The surface covered by this binder is a mostly helical face of the cullin neddylation domain-containing protein from Anisakis simplex, bordered by loops and a short strand. The binder is a 78-residue miniprotein with two helices. All structures and binding outcomes here are computed, and none was measured.

Target sequence: MQNGKEQNRGRINLIGRLQLSTEPSHQAEHDDIIALRVFRIQEAIVKVMKVRKKCQSAQLQTELIELLKHMFQPSRKLIKEQIEWLIENRFIARDPSDFNTFLYVS

Starting binder: SENRERMIRMVRFFIDFIEHMIDRRERRIRELRAEIRRAGGSEAEYLEAQIARLERNVRELKKELKRRKSQLKELESQ

Computed backbone of the complex, before any changes:
């Protein structure tokens, strides 16, 4: 029961292993962490949508937070921004009949 | 094949980003090593700690880079 992380043992949690500096000159390192989180969110969205094919915004948000919680706590705003980016880049689309539903683009 | 091409683009972008992260850290390490030559005492210890932190980061980034390059090769071979 205490081994709930077993399925993630073979994955490198790069974001959690980078150490932030307290020095003011390390803003670039902070920006790097943010960028890695962005990529992880984008990848997770594509993986979830590939499996589900169709998913409502609220459901997608909940699944992403659960999927990513072992690495970091994604904000809902950041997730929304990545969904919009993926729509622009044609990884996913909005359902024409329901604005709050997303479709996987194959 | 459009989905595969989109995934290839995404993975290549991430590879390029990781390579830039490594390059910036390796440059910073060289700068800090040069700075240590003038430093003494507690300043040198602080700089050595920063170099060690960056070297650990570079090792982890290189592991991720290798994994992503393997992923890309697999995607391109489908």

Each step makes substitutions in the working design, the best binder so far, and is compared with it. Because substitutions come in groups, explanations are inferences.

### Step 1

The binder's Arg24 forms a salt bridge with target Asp32, while Arg53 pairs with target Glu29 and hydrogen-bonds to His26. Arg28 grazes target Ser25, and Lys63 has no lasting contact. What follows from Arg24Gln, Arg28Pro, Arg53Ser and Lys63Val?

Result: The variant is a far poorer predicted binder and cannot be placed reliably on the target. Removing two salt bridges and putting proline in a helix could both contribute.

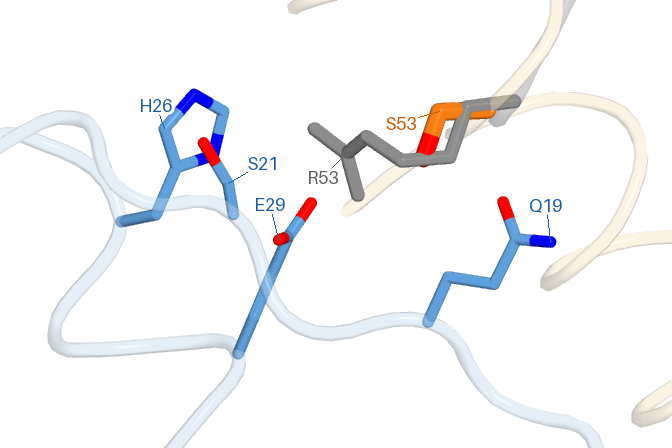
Arg53Ser overlaid on the earlier pose near target His26 and Glu29, with the old side chain gray, the new one orange and target residues blue. The close-ups each come from a single predicted structure, whose polar contacts are dashed; the text counts only contacts that most of the models share.

### Step 2

Arg68 lies against target Phe39 and pairs with Glu43, but sits near the target's positive Arg40. Gln71 brushes target Glu43, while Glu2 and Asn57 have no regular partners. How do Glu2Ala, Asn57His, Arg68Ser and Gln71Ser fare?

Result: This is a far better predicted binder and becomes the working design. The pose shifts, both serines touch only lightly, and His57 grazes target Glu29. Binder Arg67 takes over the bridge to target Glu43, though it also nears Lys47. Less positive charge beside target Arg40 may help.

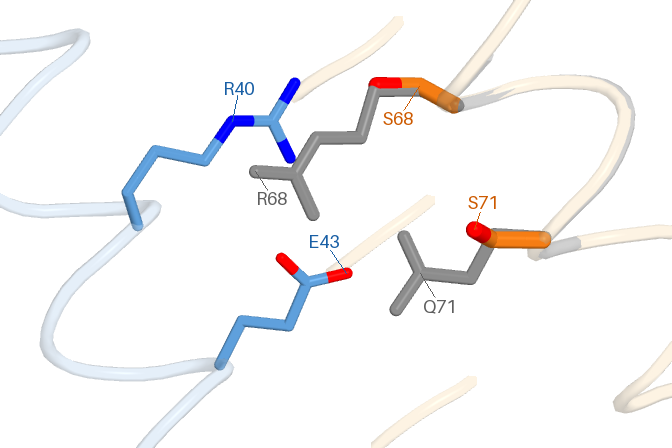
Arg68Ser and Gln71Ser near target Arg40 and Glu43, with the old binder overlaid on the new pose.

### Step 3

Asn3 hydrogen-bonds to target Phe91, Val105 and Tyr104, and Arg6 to the backbone of target Arg90. Phe14 rests on target Leu36 and Phe39, and Glu64 pairs with target Arg40. What do Asn3Glu, Arg6Lys, Phe14Leu and Glu64Ala do?

Result: They give a far poorer predicted binder with no dependable pose. Four contacting residues change at once, so the cause cannot be singled out.

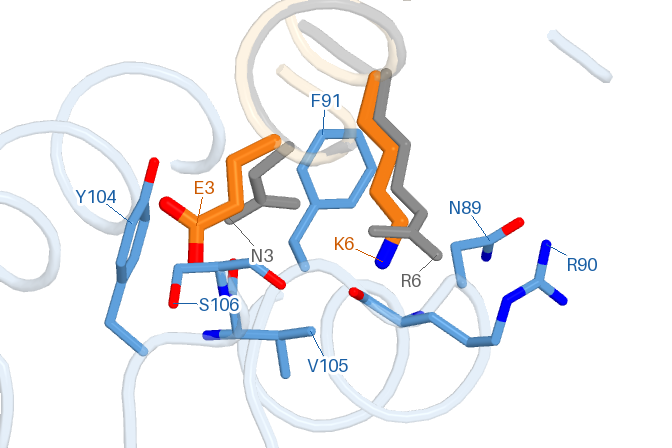
Asn3Glu and Arg6Lys overlaid on the earlier pose near target Arg90, Phe91 and Tyr104.

### Step 4

Met21 lies against target Asp32 and Leu36, whereas Phe13 makes no consistent contact. What is the effect of Phe13Tyr and Met21Val?

Result: The variant is a comparable predicted binder, and the working design stays. Val21 reaches only target Asp32, but binder Phe17 now touches Asp32 and Leu36, perhaps compensating for the shorter side chain.

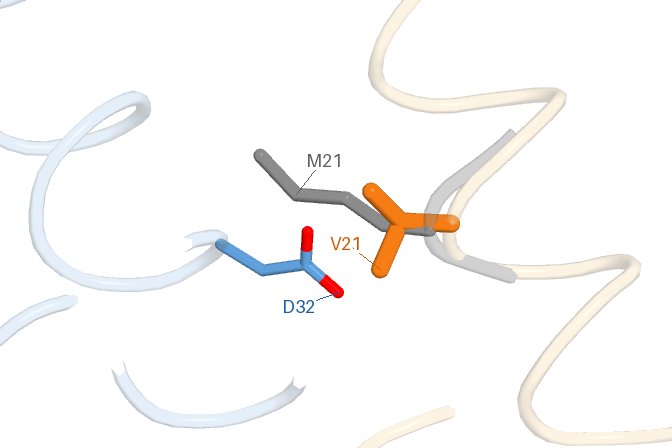
Met21Val beside target Asp32, with the old binder overlaid on the new pose.

### Step 5

Leu61 touches target Leu36, and Phe13 has no regular partner. How does the design respond to Phe13Ala and Leu61Arg?

Result: It is a poorer predicted binder. Arg61 still touches target Leu36, but binder Arg67 loses its bridge to target Glu43. A charged side chain may suit this nonpolar neighbor less well than leucine does.

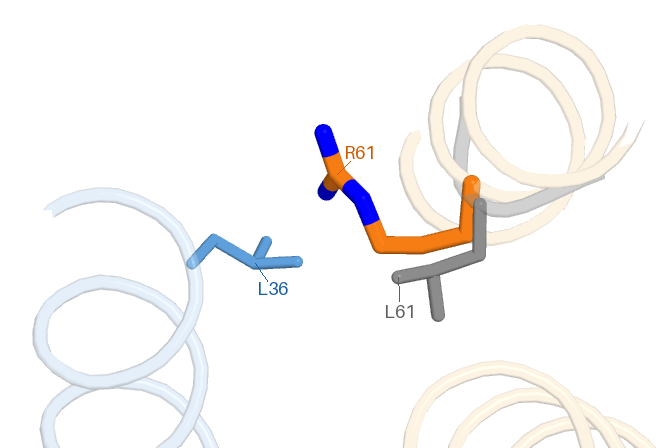
Leu61Arg beside target Leu36.

### Step 6

Met21 contacts target Asp32 and Leu36. Arg67 pairs with target Glu43, close to the positive Arg40 and Lys47. What happens with Met21Lys and Arg67Glu?

Result: A far poorer predicted binder emerges, although Lys21 pairs with target Asp32 and Glu67 with target Arg40. The bridges from binder positions 24 and 67 to target Asp32 and Glu43 disappear, as does position 21's contact with Leu36. The new pairs apparently fail to repay those losses.

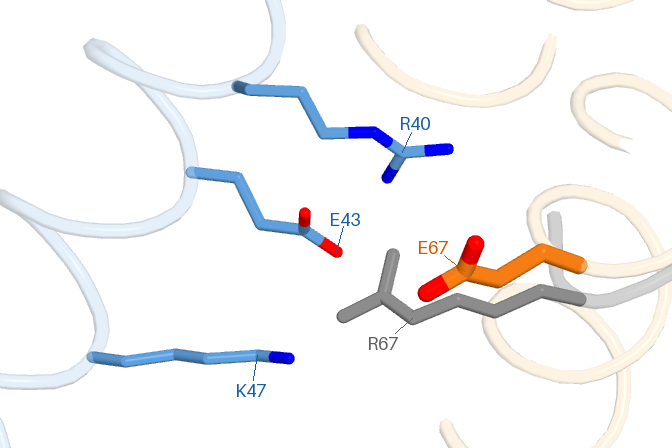
Arg67Glu among target Arg40, Glu43 and Lys47.

### Step 7

Phe14 sits against target Leu36 and Phe39, while Glu31 has no lasting contact. What comes of Phe14His and Glu31Lys?

Result: The pair makes a better predicted binder and is carried forward. His14 retains only target Phe39, which binder Val11 now also touches, and Lys31 has no partner. A smaller, polar ring may suit this spot, but the contacts do not clearly explain the gain.

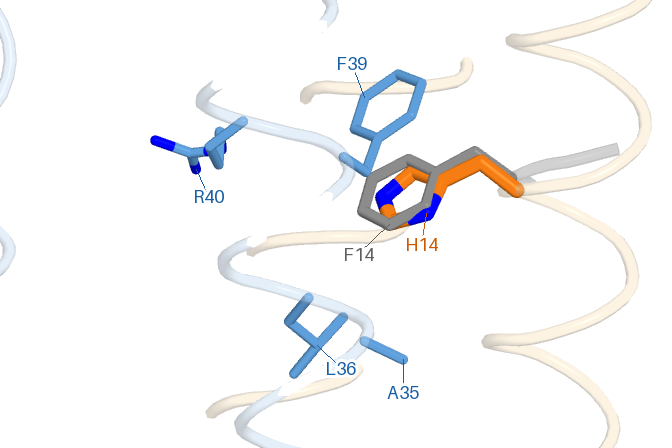
Phe14His near target Leu36 and Phe39.

### Step 8

Arg53 pairs with target Glu29, and Arg67 pairs with target Glu43 while lying against Arg40. Binder Glu35 has no regular contact. How do Glu35Asp, Arg53Leu and Arg67Phe compare?

Result: The variant is a poorer predicted binder, in a shifted pose. Leu53 finds no partner, and Phe67 keeps only the contact with target Arg40. Losing two salt bridges is the likely cost.

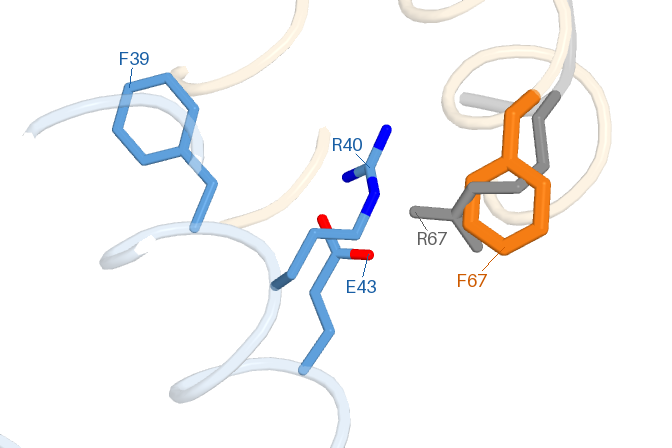
Arg67Phe near target Phe39, Arg40 and Glu43.

### Step 9

Met10 nestles against target Phe39, Gln42 and Trp85, and Phe17 against target Ala35. Ser71 grazes target Glu43, while the binder's own Glu43 has no partner. What do Met10Pro, Phe17Trp, Glu43Lys and Ser71Glu produce?

Result: They produce a far poorer predicted binder in a different pose. Trp17 occupies the patch around target Phe39, Gln42 and Phe91, while Pro10 merely brushes target Lys47. Proline probably disturbs the first helix, and the bulky tryptophan may favor another placement.

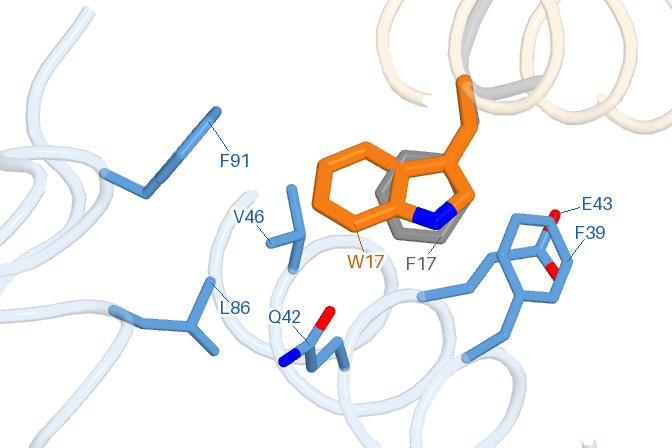
Phe17Trp near target Phe39, Gln42 and Phe91, with the old binder overlaid on the new pose.

### Step 10

Asn3 and Arg6 hydrogen-bond to the target's backbone around Phe91. Met10 touches target Phe39, Gln42 and Trp85, and Tyr46 touches target Leu20. What follows from Asn3Met, Arg6Asp, Met10Leu and Tyr46Thr?

Result: This is a far poorer predicted binder. The pose shifts: Met3 meets target Lys50, Asp6 bonds to target Tyr104, Leu10 stays by target Trp85, and Thr46 loses contact. The missing backbone hydrogen bonds from positions 3 and 6 plausibly matter.

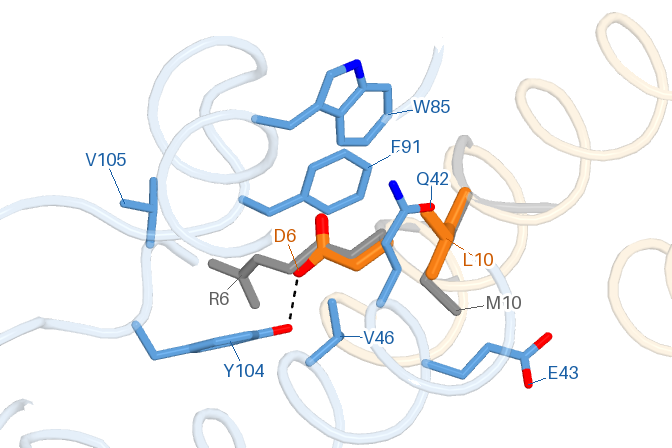
Met10Leu and Arg6Asp near target Trp85, Phe91 and Tyr104, with the old binder overlaid on the new pose.

### Step 11

Arg6 bonds to the backbone of target Arg90, and Met10 reaches target Phe39, Gln42 and Trp85. Met21 touches target Asp32 and Leu36, and Tyr46 target Leu20. How do Arg6Lys, Met10Leu, Met21Ala and Tyr46Asp fare?

Result: Together they make a far poorer predicted binder. In a shifted pose, Lys6 bonds to the backbone of target Asn89, Leu10 keeps only target Phe39, and positions 21 and 46 lose nearly all contact. Thinner packing is a likely cause.

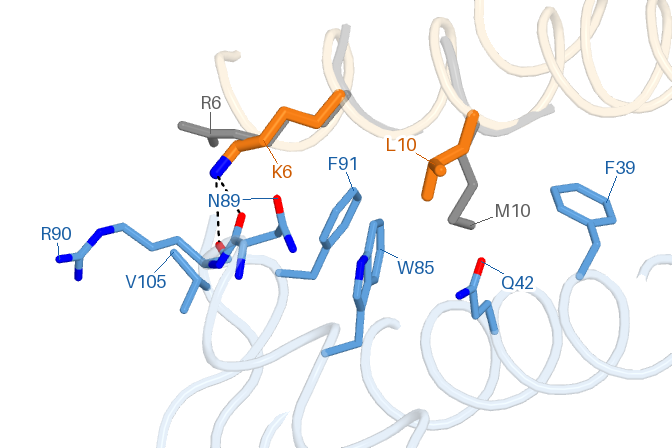
Arg6Lys and Met10Leu near target Phe39, Asn89 and Phe91.

### Step 12

Arg25 pairs with target Asp32, and Arg67 with target Glu43. Binder Leu32 and Gln50 have no consistent target contact. What happens with Arg25Leu, Leu32Asn, Gln50Gly and Arg67Ser?

Result: The design becomes a far poorer predicted binder. The pose shifts, and none of the new residues holds a contact. Two salt bridges are gone, and glycine may also loosen the second helix.

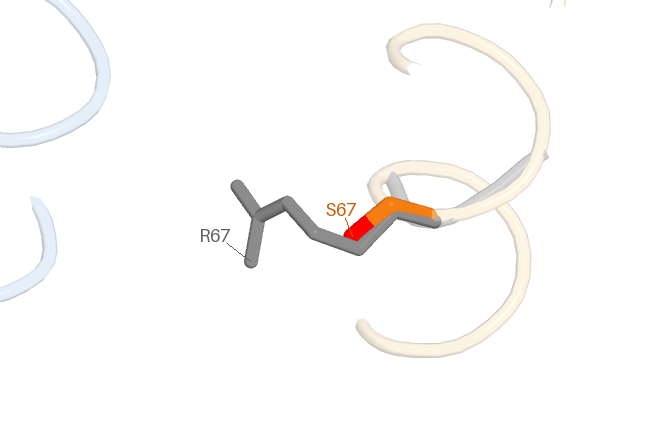
Arg67Ser with the old binder overlaid on the new pose and no target residue near enough to draw.

### Step 13

Arg25 and Arg67 bridge to target Asp32 and Glu43, respectively, while binder Glu43 has no partner. What is the effect of Arg25Tyr, Glu43Gly and Arg67Gln?

Result: A poorer predicted binder results, with a shifted pose. Tyr25 hydrogen-bonds to target Asp32 and leans on Glu29, but Gln67 makes no lasting contact. Neutral polar groups seem unable to replace both charge pairs.

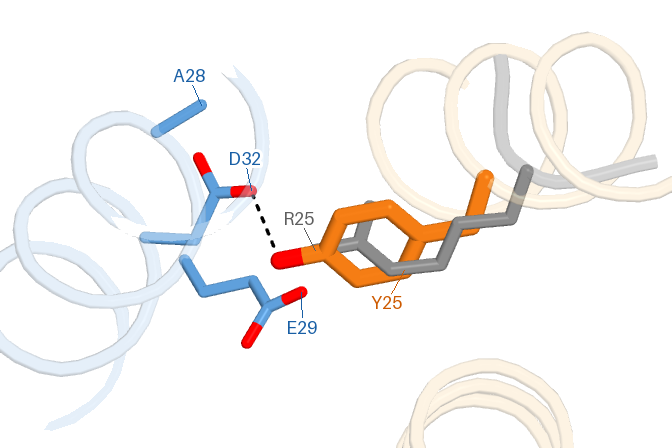
Arg25Tyr near target Glu29 and Asp32.

### Step 14

Tyr46 touches target Leu20, and Glu64 pairs with target Arg40. What do Tyr46Phe and Glu64Asp do?

Result: The variant is about as good a predicted binder and is not adopted. The pose shifts and Phe46 loses contact, while Asp64 keeps the bridge and also touches target Leu36. The shorter acid appears sufficient here.

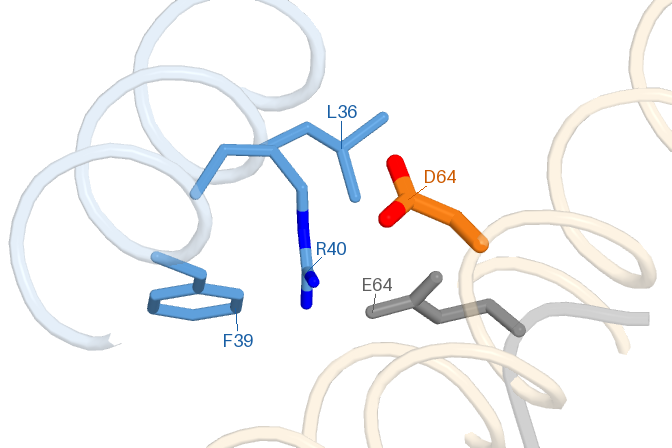
Glu64Asp near target Leu36 and Arg40.

### Step 15

Asn3 lies against target Phe91 and Tyr104 and bonds to the backbones of Phe91 and Val105. Phe17 touches target Ala35, and Glu19 has no regular partner. What comes of Asn3Thr, Phe17Val and Glu19Lys?

Result: This is a better predicted binder and becomes the working design. Thr3 keeps both ring contacts and the bond to target Val105, while Val17 meets target Phe39. As the pose shifts, binder Met10 trades target Phe39 for Glu43 and Phe91, and His14 hydrogen-bonds to target Gln42. Smaller side chains may let the first helix settle more favorably.

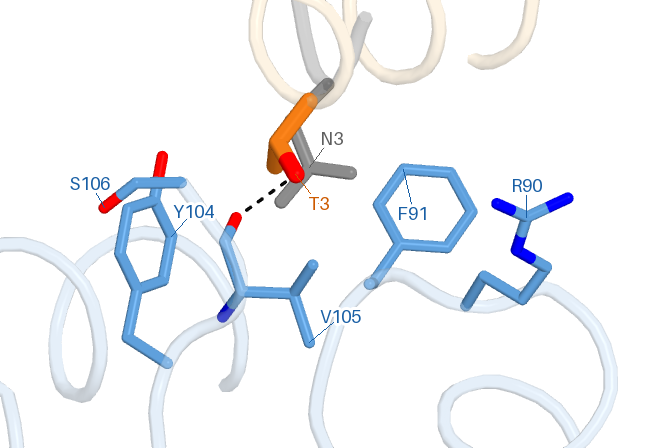
Asn3Thr near target Phe91, Tyr104 and Val105.

### Step 16

Ile18 rests on target Leu36 and Phe39, and the terminal Gln78 hydrogen-bonds to target Lys50. How does the design respond to Ile18Arg and Gln78Pro?

Result: It is a far poorer predicted binder, and its pose shifts. Arg18 pairs with target Glu43 but leaves Phe39 and approaches the positive Arg40, while Pro78 loses its partner. Charge probably fits this nonpolar patch badly.

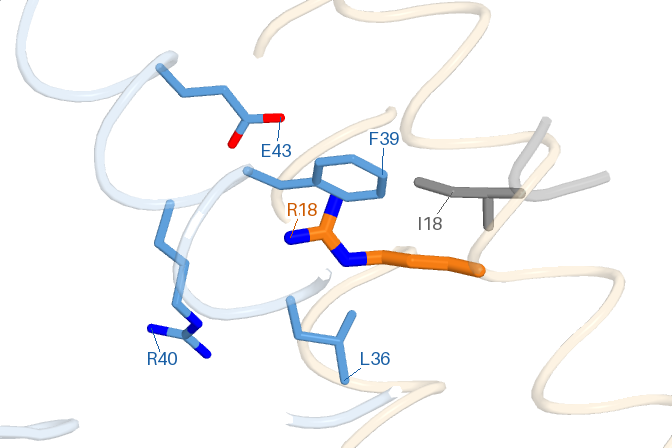
Ile18Arg among target Leu36, Phe39, Arg40 and Glu43.

### Step 17

Arg67 pairs with target Glu43 and lies against Arg40, whereas binder Arg28 and Glu35 make no lasting contact. What follows from Arg28Phe, Glu35Met and Arg67Gln?

Result: They give a poorer predicted binder. In a shifted pose, Phe28 touches target Glu23 and Pro24, and Gln67 hydrogen-bonds to target Arg40. These gains apparently do not offset losing the Glu43 bridge and binder His14's bond to target Gln42.

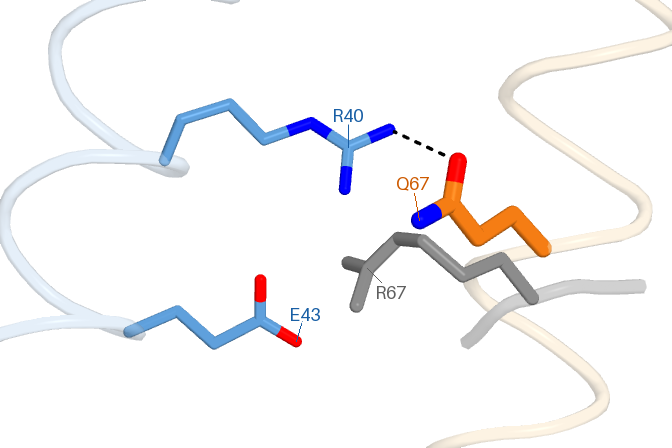
Arg67Gln near target Arg40 and Glu43.

### Step 18

Arg6 bonds to the backbone of target Arg90, and His14 touches target Phe39 and bonds to Gln42 and Glu43. Arg24 and Arg25 both pair with target Asp32. How do Arg6Ala, His14Gln, Arg24Asn and Arg25Lys fare?

Result: The variant is a far poorer predicted binder. The pose shifts, with Lys25 keeping its bridge and Gln14 retaining target Phe39 and Gln42. Positions 6, 14 and 24 each lose a polar link, and those losses probably add up.

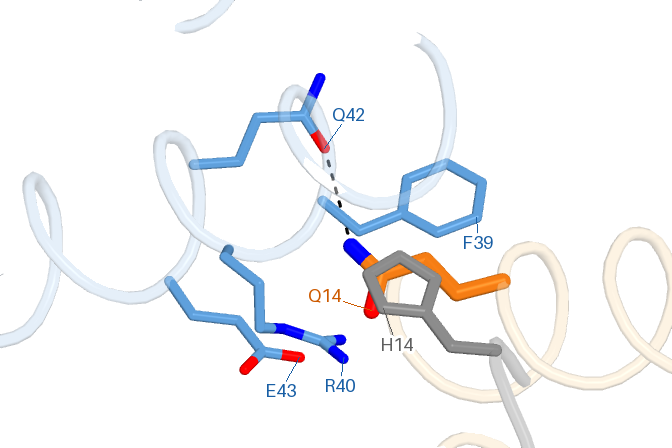
His14Gln near target Phe39, Gln42 and Glu43.

### Step 19

Met10 contacts target Gln42, Glu43, Trp85 and Phe91. Glu64 pairs with target Arg40, and Arg28 has no partner. What happens with Met10Leu, Arg28Phe and Glu64Asp?

Result: The outcome is a poorer predicted binder, in a shifted pose. Asp64 keeps its bridge and Phe28 touches target Glu23, but Leu10 holds only the two aromatic residues. Branched leucine may fit less well than flexible methionine, though Arg28Phe could also contribute.

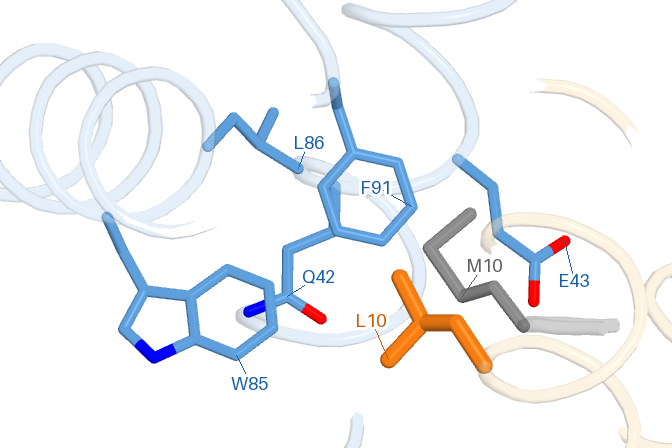
Met10Leu near target Gln42, Trp85 and Phe91.

### What this target wants

The best design comes from step 15 and combines the substitutions of steps 2, 7 and 15. It is a far better predicted binder than the start, with a confidently modelled interface.

Final binder: SATRERMIRMVRFHIDVIKHMIDRRERRIRKLRAEIRRAGGSEAEYLEAQIARLERHVRELKKELKRSKSSLKELESQ

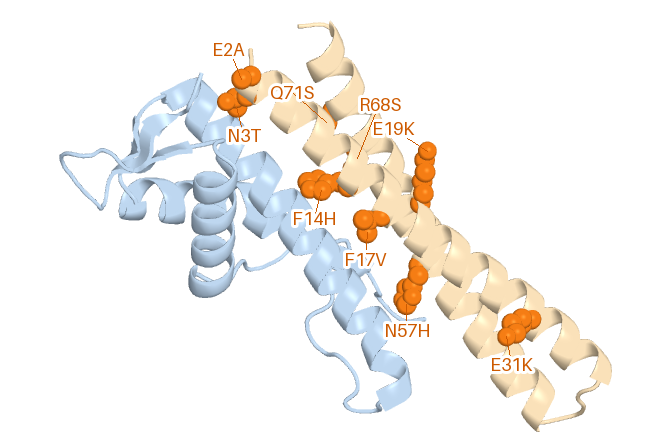
The final complex, with the target pale blue, the binder pale orange and side chains that differ from the start as orange spheres.

Along the first helix, the predictions favor a small polar residue at binder position 3, against target Phe91 and Tyr104, and arginine at 6, bonded to the backbone of target Arg90. They favor methionine at 10, by target Trp85 and Phe91, and histidine at 14, bonded to target Gln42 and Glu43. Nonpolar side chains at binder positions 17, 18, 21 and 61 cover the patch formed by target Leu36 and Phe39.

Around this center, the predictions favor charge pairs: binder Arg24 and Arg25 with target Asp32, Arg53 with target Glu29, an acid at 64 with target Arg40, and Arg67 with target Glu43. A small residue at binder position 68 appears preferable to another arginine.

The predictions disfavor charges on the nonpolar patch, proline or glycine within the helices, and replacement of binder Arg6, Met10 or Arg67. These preferences all come from grouped substitutions, so each position's individual contribution remains uncertain.